A binder for the flagellar operon protein YvyF, from Eubacteriales, faces a mixed chemical surface. The site runs along a helix where greasy side chains lie among charged ones, then continues into loops bearing both acids and bases. The problem is to shield the greasy parts from water without burying a charge that has no partner.

The target sequence is: MPEVRNCHRCKKIFMYVTGPQICDACKKIEEQEFERVRTFVRDFPGATIQEVSRETEVSANLIYRFLKEGRLEVAESSPIALQCENCGVRIKSGRFCVSCSKKLASDMISAGRTLKESFRDRDGNETGPREGGLRYIHGTKKD

The starting design, a 78-residue minibinder that meets the site with two helices, is: SEEEEDAREFRDLKALYDEFAETFRDIERLLRRHPSGEDGRAARDYLRKFRTMLEILEGALREFRRRKAEHEAARAAQ

Predicted complex (target, then binder):
């Protein structure tokens, strides 16, 4: 549902549809900034976040956003790093380390199983696993 | 060995990713059958959180592949 909104970066009014609340012109600027950061980090893998930010004229916050999104790749030896949002260990991209990601995934799988059981309890046995190997749902789902 | 540990870690991540994908499809099917009310809301809430976790697992797989590529490059340079 398109709406008229203000760009978070330039404050101009634009037609917002989906994604970040940034107009097309500012999206182009961010892509140019990303390319400068990526090139600089590749050429200077030992640079700190402050050095990259200063030399590329891109804010450290935006550089970290590129890292969290997985778009920016830095060498393992690079001093640029993030902290796992759960345990605080150093990571190079994303929001969580591998160990915490596994734990969160396991918890979510268990929650999904519980949710499926809840549907089965409400409907009797109509939404639960079926005995004998029949498929539970036929639809337009594609592999 | 380091190679054996890396292979095990990759298999663990892949297995979790595959299980997430199956769970996601199961809850999507349940949402189609129960689109409204508390059941529909619970399914939509779960799917929203689940999409975020899939992105996190995809990020972990990318980080693993990146580390492997750097190790291979370092060994080839020796």
């Amino acid at each position: 549902m398109p709406e008229v909104r203000n760009c978070h970066r330039c404050k101009k009014i634009f037609m917002y549809v989906t994604g970040p609340q940034i107009c097309d012109a500012c999206k182009k600027i961010e892509e140019q900034e990303f390319e400068r950061v990526r090139t600089f980090v590749r050429d200077f893998p030992g640079a700190t976040i402050q050095e990259v930010s200063r030399e590329t004229e891109v804010s450290a916050n935006l550089i970290y956003r590129f890292l969290k999104e997985g778009r920016l790749e830095v060498a393992e030896s690079s001093p640029i790093a993030l902290q796992c949002e759960n345990c605080g260990v150093r990571i190079k991209s994303g929001r969580f380390c591998v160990s915490c990601s596994k734990k969160l995934a396991s918890d979510m799988i268990s929650a999904g199983r519980t949710l499926k059981e809840s549907f089965r309890d409400r409907d009797g046995n109509e939404t639960g696993p079926r005995e004998g190997g029949l498929r539970y749902i036929h639809g337009t789902k594609k592999d | 060995s380091e190679e054996e540990e890396d292979a095990r870690e990759f298999r663990d991540l892949k297995a979790l990713y595959d299980e997430f994908a199956e769970t996601f499809r199961d809850i999507e099917r349940l949402l189609r059958r129960h689109p409204s009310g508390e059941d529909g809301r619970a399914a939509r809430d779960y799917l929203r959180k689940f999409r975020t976790m899939l992105e996190i697992l995809e990020g972990a797989l990318r980080e693993f592949r990146r580390r492997k590529a750097e190790h291979e490059a370092a060994r080839a340079a020796q």

All structures and changes in binding described here come from computation, not experiment. Every substitution is in the binder, and each variant is compared with the current lead, initially the starting design.

## Variant 1: R29W

Is the R29W variant a weaker or stronger partner for the target?

Prediction: Apparently neither. R29, in helix 1, has no steady partner, whereas tryptophan lies against the target's T127, G128, P129 and R130. Elsewhere, binder A43 leaves target F119, and binder E63 loses its hydrogen bond to target S93. Gains and losses may cancel, and the starting design stays.

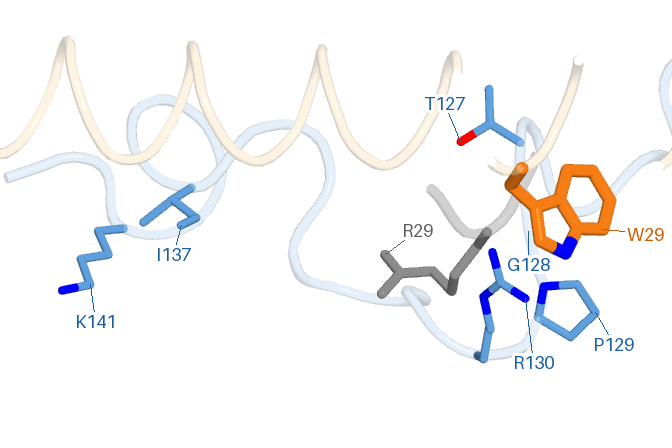
R29W with target T127 to R130, I137 and K141, showing the old side chain in gray, the new one in orange and target residues in blue. In every panel, a dashed line is a polar contact in that particular model; the discussion ignores those that don't recur across predictions.

## Variant 2: E9Y and F50Y

Gain, loss or no change from E9Y with F50Y?

Prediction: Loss. In the current lead, E9 in helix 1 rests on target V98, and F50 in helix 2 grazes target M108. The variant cannot be placed reliably, so its contacts offer no explanation, and neither tyrosine can be blamed alone.

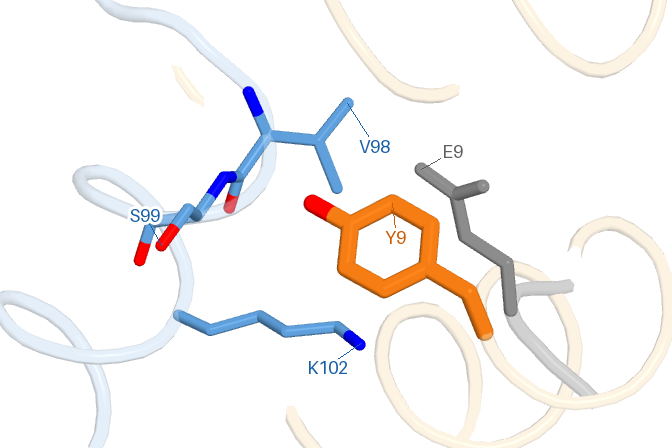
E9Y, with the variant laid onto the earlier design's pose, beside target V98, S99 and K102.

## Variant 3: Y46H

What does Y46H do to the strength of the complex?

Prediction: Weakens it. Y46, in helix 2, lies against target M108, A111, G112 and L115 and hydrogen-bonds to the M108 backbone. With histidine, no dependable binding arrangement emerges. The smaller, more polar ring probably covers this nonpolar patch poorly.

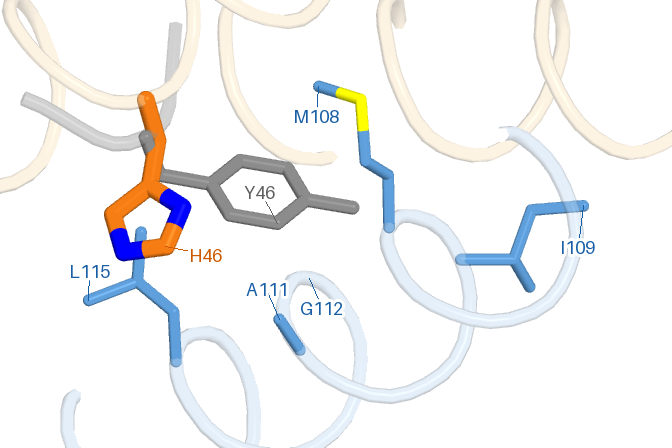
Y46H with target M108, I109, A111, G112 and L115.

## Variant 4: L13Q and F50Y

Are L13Q and F50Y together tolerated without loss of affinity?

Prediction: Yes, with affinity about unchanged. L13, in helix 1, touches target V98 and K102, while glutamine finds no steady partner. Y50 settles against target M108, which F50 only brushes. The binder also shifts, taking its D12 and L16 away from target K102. Tolerance of Y50 here hints that E9Y is the trouble in variant 2, though neither is tested alone. The pair is not kept.

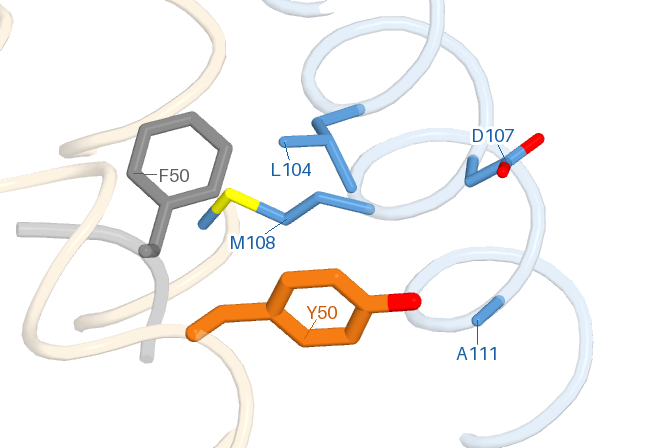
F50Y with target L104, D107, M108 and A111.

## Variant 5: E19A

Does E19A make the binder a weaker or stronger partner?

Prediction: Neither, it appears. Glutamate and alanine at this helix 1 position both touch target I109, suggesting that the carbon nearest the backbone is enough for that contact. The current lead keeps E19.

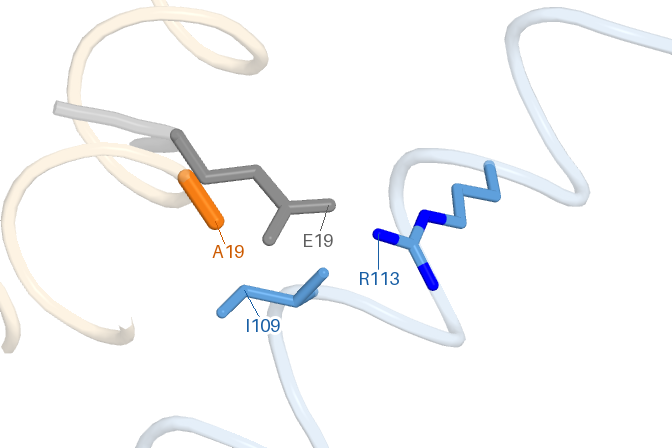
E19A with target I109 and R113.

## Variant 6: F20W and D26P

Gain, loss or no change from F20W with D26P?

Prediction: Loss. In helix 1 of the current lead, F20 covers target A105, M108 and I109, and D26 forms a salt bridge with target K116. The variant's placement is uncertain. Proline removes the charge and tends to break helices, while tryptophan may crowd the patch, so either or both could be responsible.

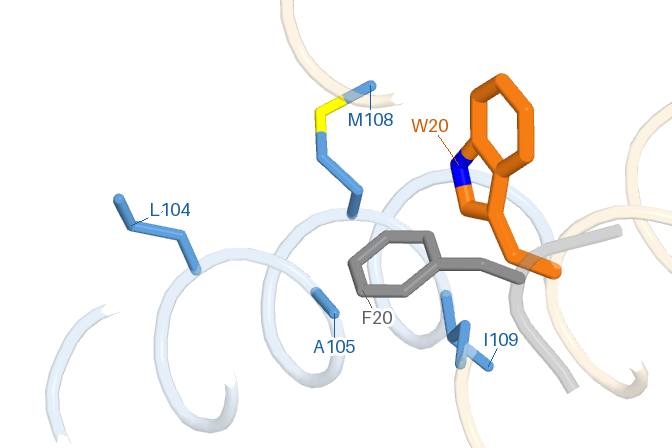
F20W with target L104, A105, M108 and I109.

## Variant 7: E9N

What does E9N do to the strength of the complex?

Prediction: Strengthens it. Asparagine keeps glutamate's contact with target V98 and adds a hydrogen bond to target K102. The shorter amide may be better placed to meet that lysine. Distant contacts also change: binder A43 leaves target F119, and binder E63 now lies near target E73 instead of target E76. The new bond may therefore be only part of the explanation. This variant becomes the current lead.

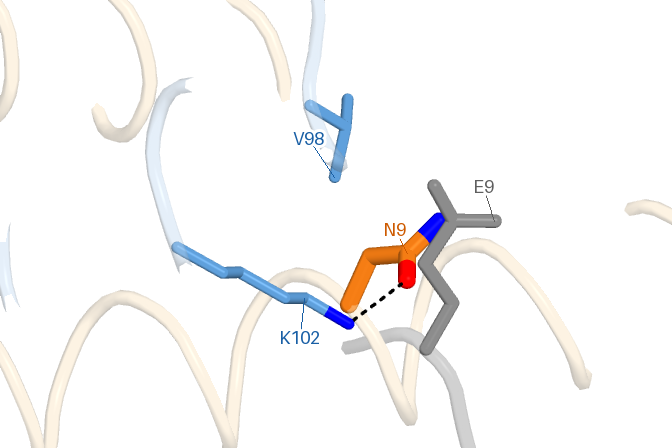
E9N with target V98 and K102.

## Variant 8: F20L and E63Y

Are F20L and E63Y together tolerated without loss of affinity?

Prediction: Yes, and affinity even improves. In the current lead, F20 touches target M108 and I109, and leucine reaches A105 as well. In helix 2, E63 hydrogen-bonds to target S93 but sits near the like-charged target E73, whereas neutral tyrosine rests against that glutamate. Binder A43 also regains target F119, and binder D39 hydrogen-bonds to target S118. Better fit and reduced repulsion are both plausible, but cannot be separated. Both substitutions are carried forward.

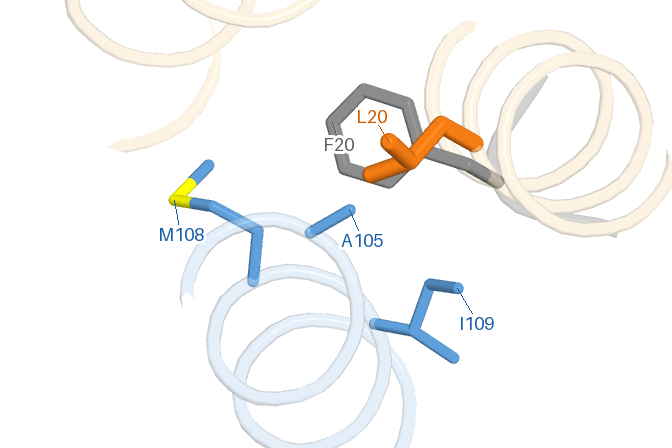
F20L with target A105, M108 and I109.

## Variant 9: L16F

Is the L16F variant a weaker or stronger partner for the target?

Prediction: Apparently neither. L16, in helix 1, lies on target K102 and A105. Phenylalanine extends to target S106 and I109 too, but binder N9 loses its hydrogen bond to K102. That loss may offset the wider coverage, and L16 stays.

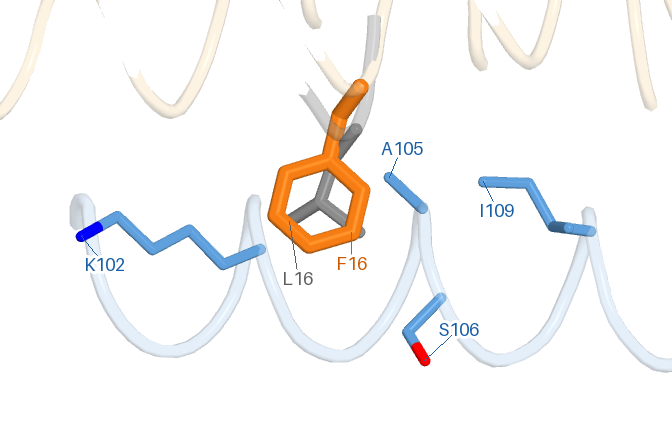
L16F with target K102, A105, S106 and I109.

## Variant 10: L13T

Gain, loss or no change from L13T?

Prediction: No change. In the current lead, L13 only skims target S101 and K102, and threonine still brushes K102. There seems to be little direct contact to lose. L13 is retained.

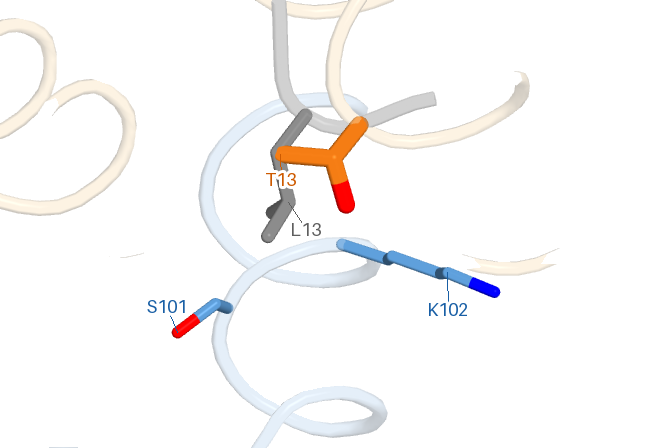
L13T with target S101 and K102.

## Variant 11: E70R

What does E70R do to the strength of the complex?

Prediction: Strengthens it. Binder E70, late in helix 2, holds a negative charge near target E73. Arginine forms a salt bridge there instead, and binder R66 gains contact with target R71. Turning repulsion into attraction is the likely benefit, and R70 joins the current lead.

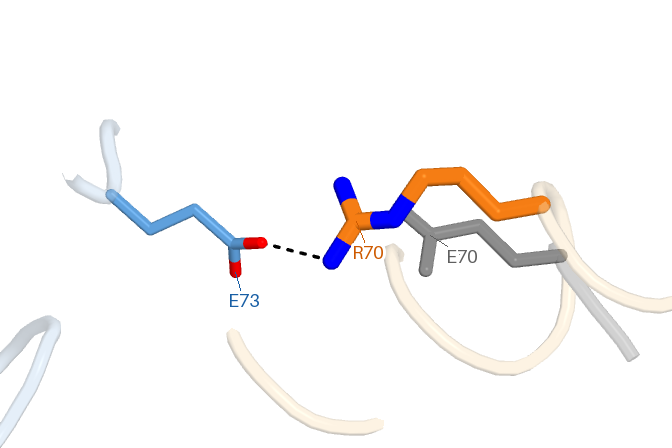
E70R with target E73.

## Variant 12: A42R

Is A42R tolerated without loss of affinity?

Prediction: Yes, with affinity essentially unchanged. A42, in helix 2, hardly reaches target L115. Arginine lies along it and hydrogen-bonds to target S118, but the cost of restraining and partly dehydrating a long, charged side chain may absorb the benefit. It is not carried forward.

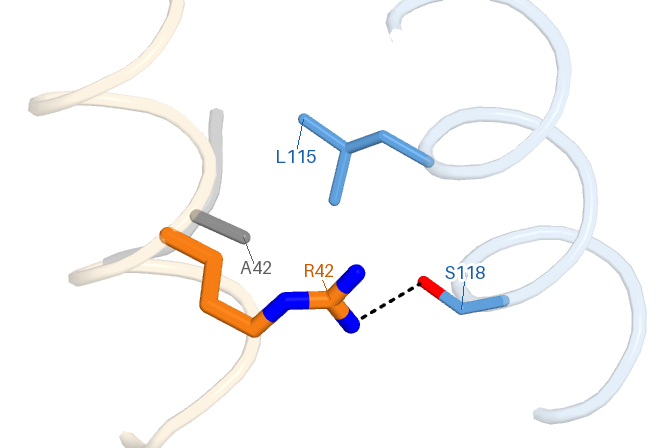
A42R with target L115 and S118.

## Variant 13: L13A

Does L13A make the binder a weaker or stronger partner?

Prediction: Weaker, it appears. Leucine's light touch on target S101 and K102 disappears, while binder M53 picks up S101. These contacts explain little. Since threonine is tolerated here, as is glutamine alongside F50Y, alanine may simply be too small to support the surrounding side chains.

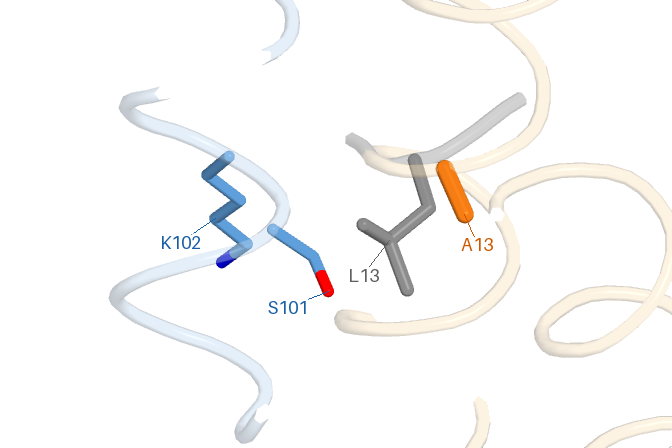
L13A with target S101 and K102.

## Variant 14: E19R

Gain, loss or no change from E19R?

Prediction: No change. E19 now has a salt bridge to target R113 as well as contact with target I109. Arginine keeps the I109 contact but sets a positive charge near R113. The bridge seems to contribute little, perhaps because water screens it, which fits the earlier tolerance of alanine. E19 stays.

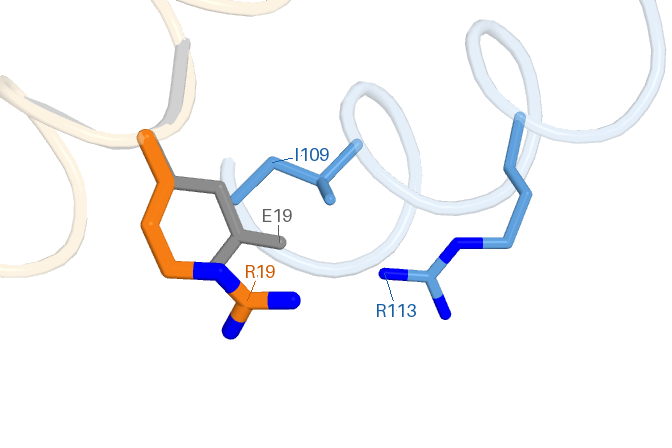
E19R, with the old binder laid onto the new pose, beside target I109 and R113.

## Variant 15: L30V and D39Y

What do L30V and D39Y do to the strength of the complex?

Prediction: Nothing notable. L30, in helix 1, spans target K116 and F119, while the shorter valine reaches only F119. In helix 2, tyrosine keeps D39's contact with F119 and adds target R122. One change may compensate for the other, or both may be neutral. Neither is kept.

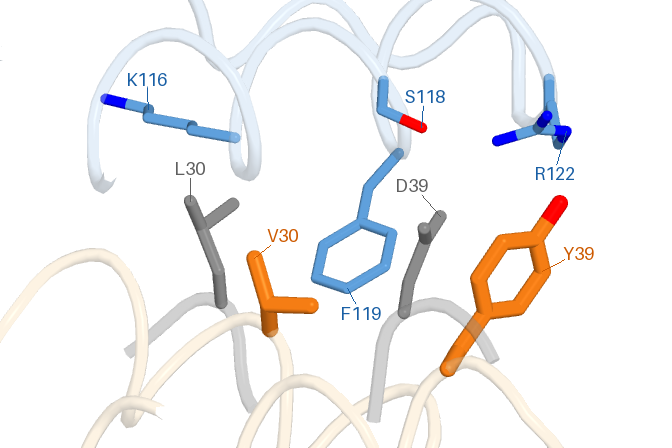
D39Y and L30V with target K116, S118, F119 and R122.

## Variant 16: A43L

Is A43L tolerated without loss of affinity?

Prediction: Yes, and affinity even rises. A43, in helix 2, touches target F119, and leucine bridges target L115 and F119. Filling the space between these hydrophobic side chains probably accounts for the gain. Binder M53 also reaches target S101, although binder I27 leaves target K116 and binder Y46 loses both its packing and its hydrogen bond with target M108. This variant becomes the current lead.

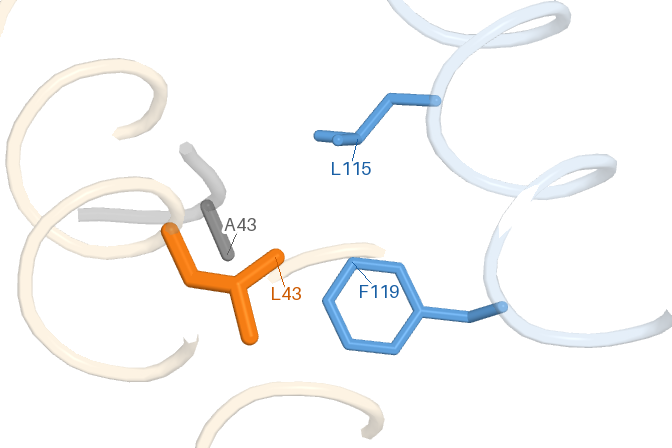
A43L with target L115 and F119.

## Variant 17: Y46W

Is the Y46W variant a weaker or stronger partner for the target?

Prediction: Apparently neither. Y46 now rests on target L115, and tryptophan adds target A111. Set beside the loss with histidine in an earlier background, this suggests that a large, mostly nonpolar ring matters more than the tyrosine hydroxyl. Y46 remains.

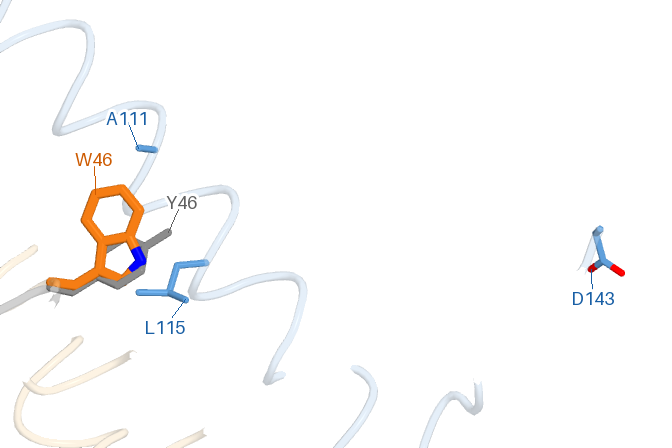
Y46W with target A111, L115 and D143.

## Variant 18: S1N

Gain, loss or no change from S1N?

Prediction: No change. Neither serine nor asparagine makes lasting contact with the target from the binder's amino terminus, so the exchange probably has little to act on. S1 stays.

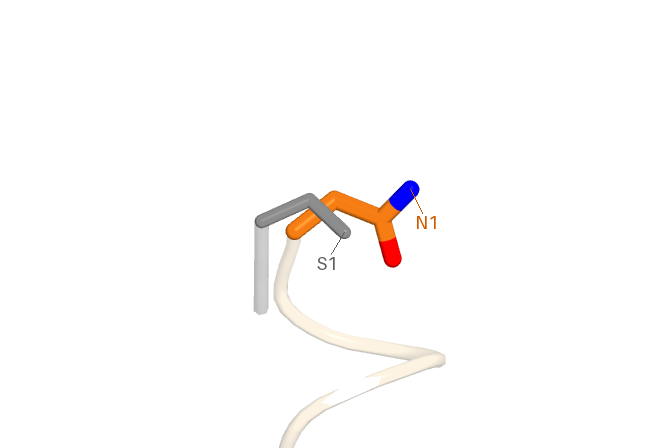
S1N, with no target residue close enough to be drawn.

## What the target wants from a binder

The best design overall is variant 16, which carries E9N, F20L, A43L, E63Y and E70R. It is predicted to bind far better than the starting design, and its interface is modelled with confidence.

Its sequence is: SEEEEDARNFRDLKALYDELAETFRDIERLLRRHPSGEDGRALRDYLRKFRTMLEILEGALRYFRRRKARHEAARAAQ

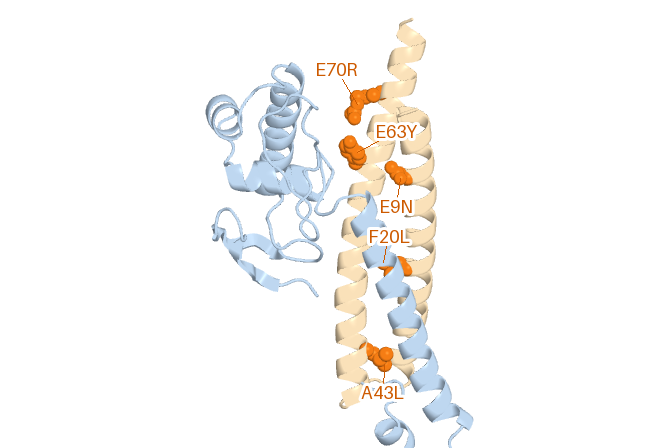
The whole final complex, with the target in pale blue, the binder in pale orange and the side chains that differ from the start as orange spheres.

The predictions favor a continuous hydrophobic strip along the target's helix. Binder L16, L20, F50, M53 and L57 cover the region around target A105, M108 and I109, while binder I27, L30, L43 and Y46 surround target L115 and F119. Leucine is preferred to alanine at position 43, and position 46 is suited to a large aromatic ring. Leucine at 20 is favored together with tyrosine at 63, though their separate contributions are unknown.

At the ends of the strip, the predictions favor complementary polar groups. Near target K102, these are a short amide at binder position 9 and the salt-bridging binder D12. Near target E73, they are arginine at binder position 70, alongside binder R66 and the neutral Y63. Binder D26, R33 and D39 also pair with target K116, D123 and R122, respectively, although no variant isolates the value of those bridges. Charge at binder position 19 seems to matter little.

The predictions argue against an acid facing target E73, alanine at binder position 13 and histidine at 46, as well as the pairs E9Y with F50Y and F20W with D26P. Extra contact alone is not enough, since larger side chains at binder positions 16, 29 and 42 touch more of the target with no expected gain. Added bulk fares best where a nonpolar side chain fits against target L115 and F119 together.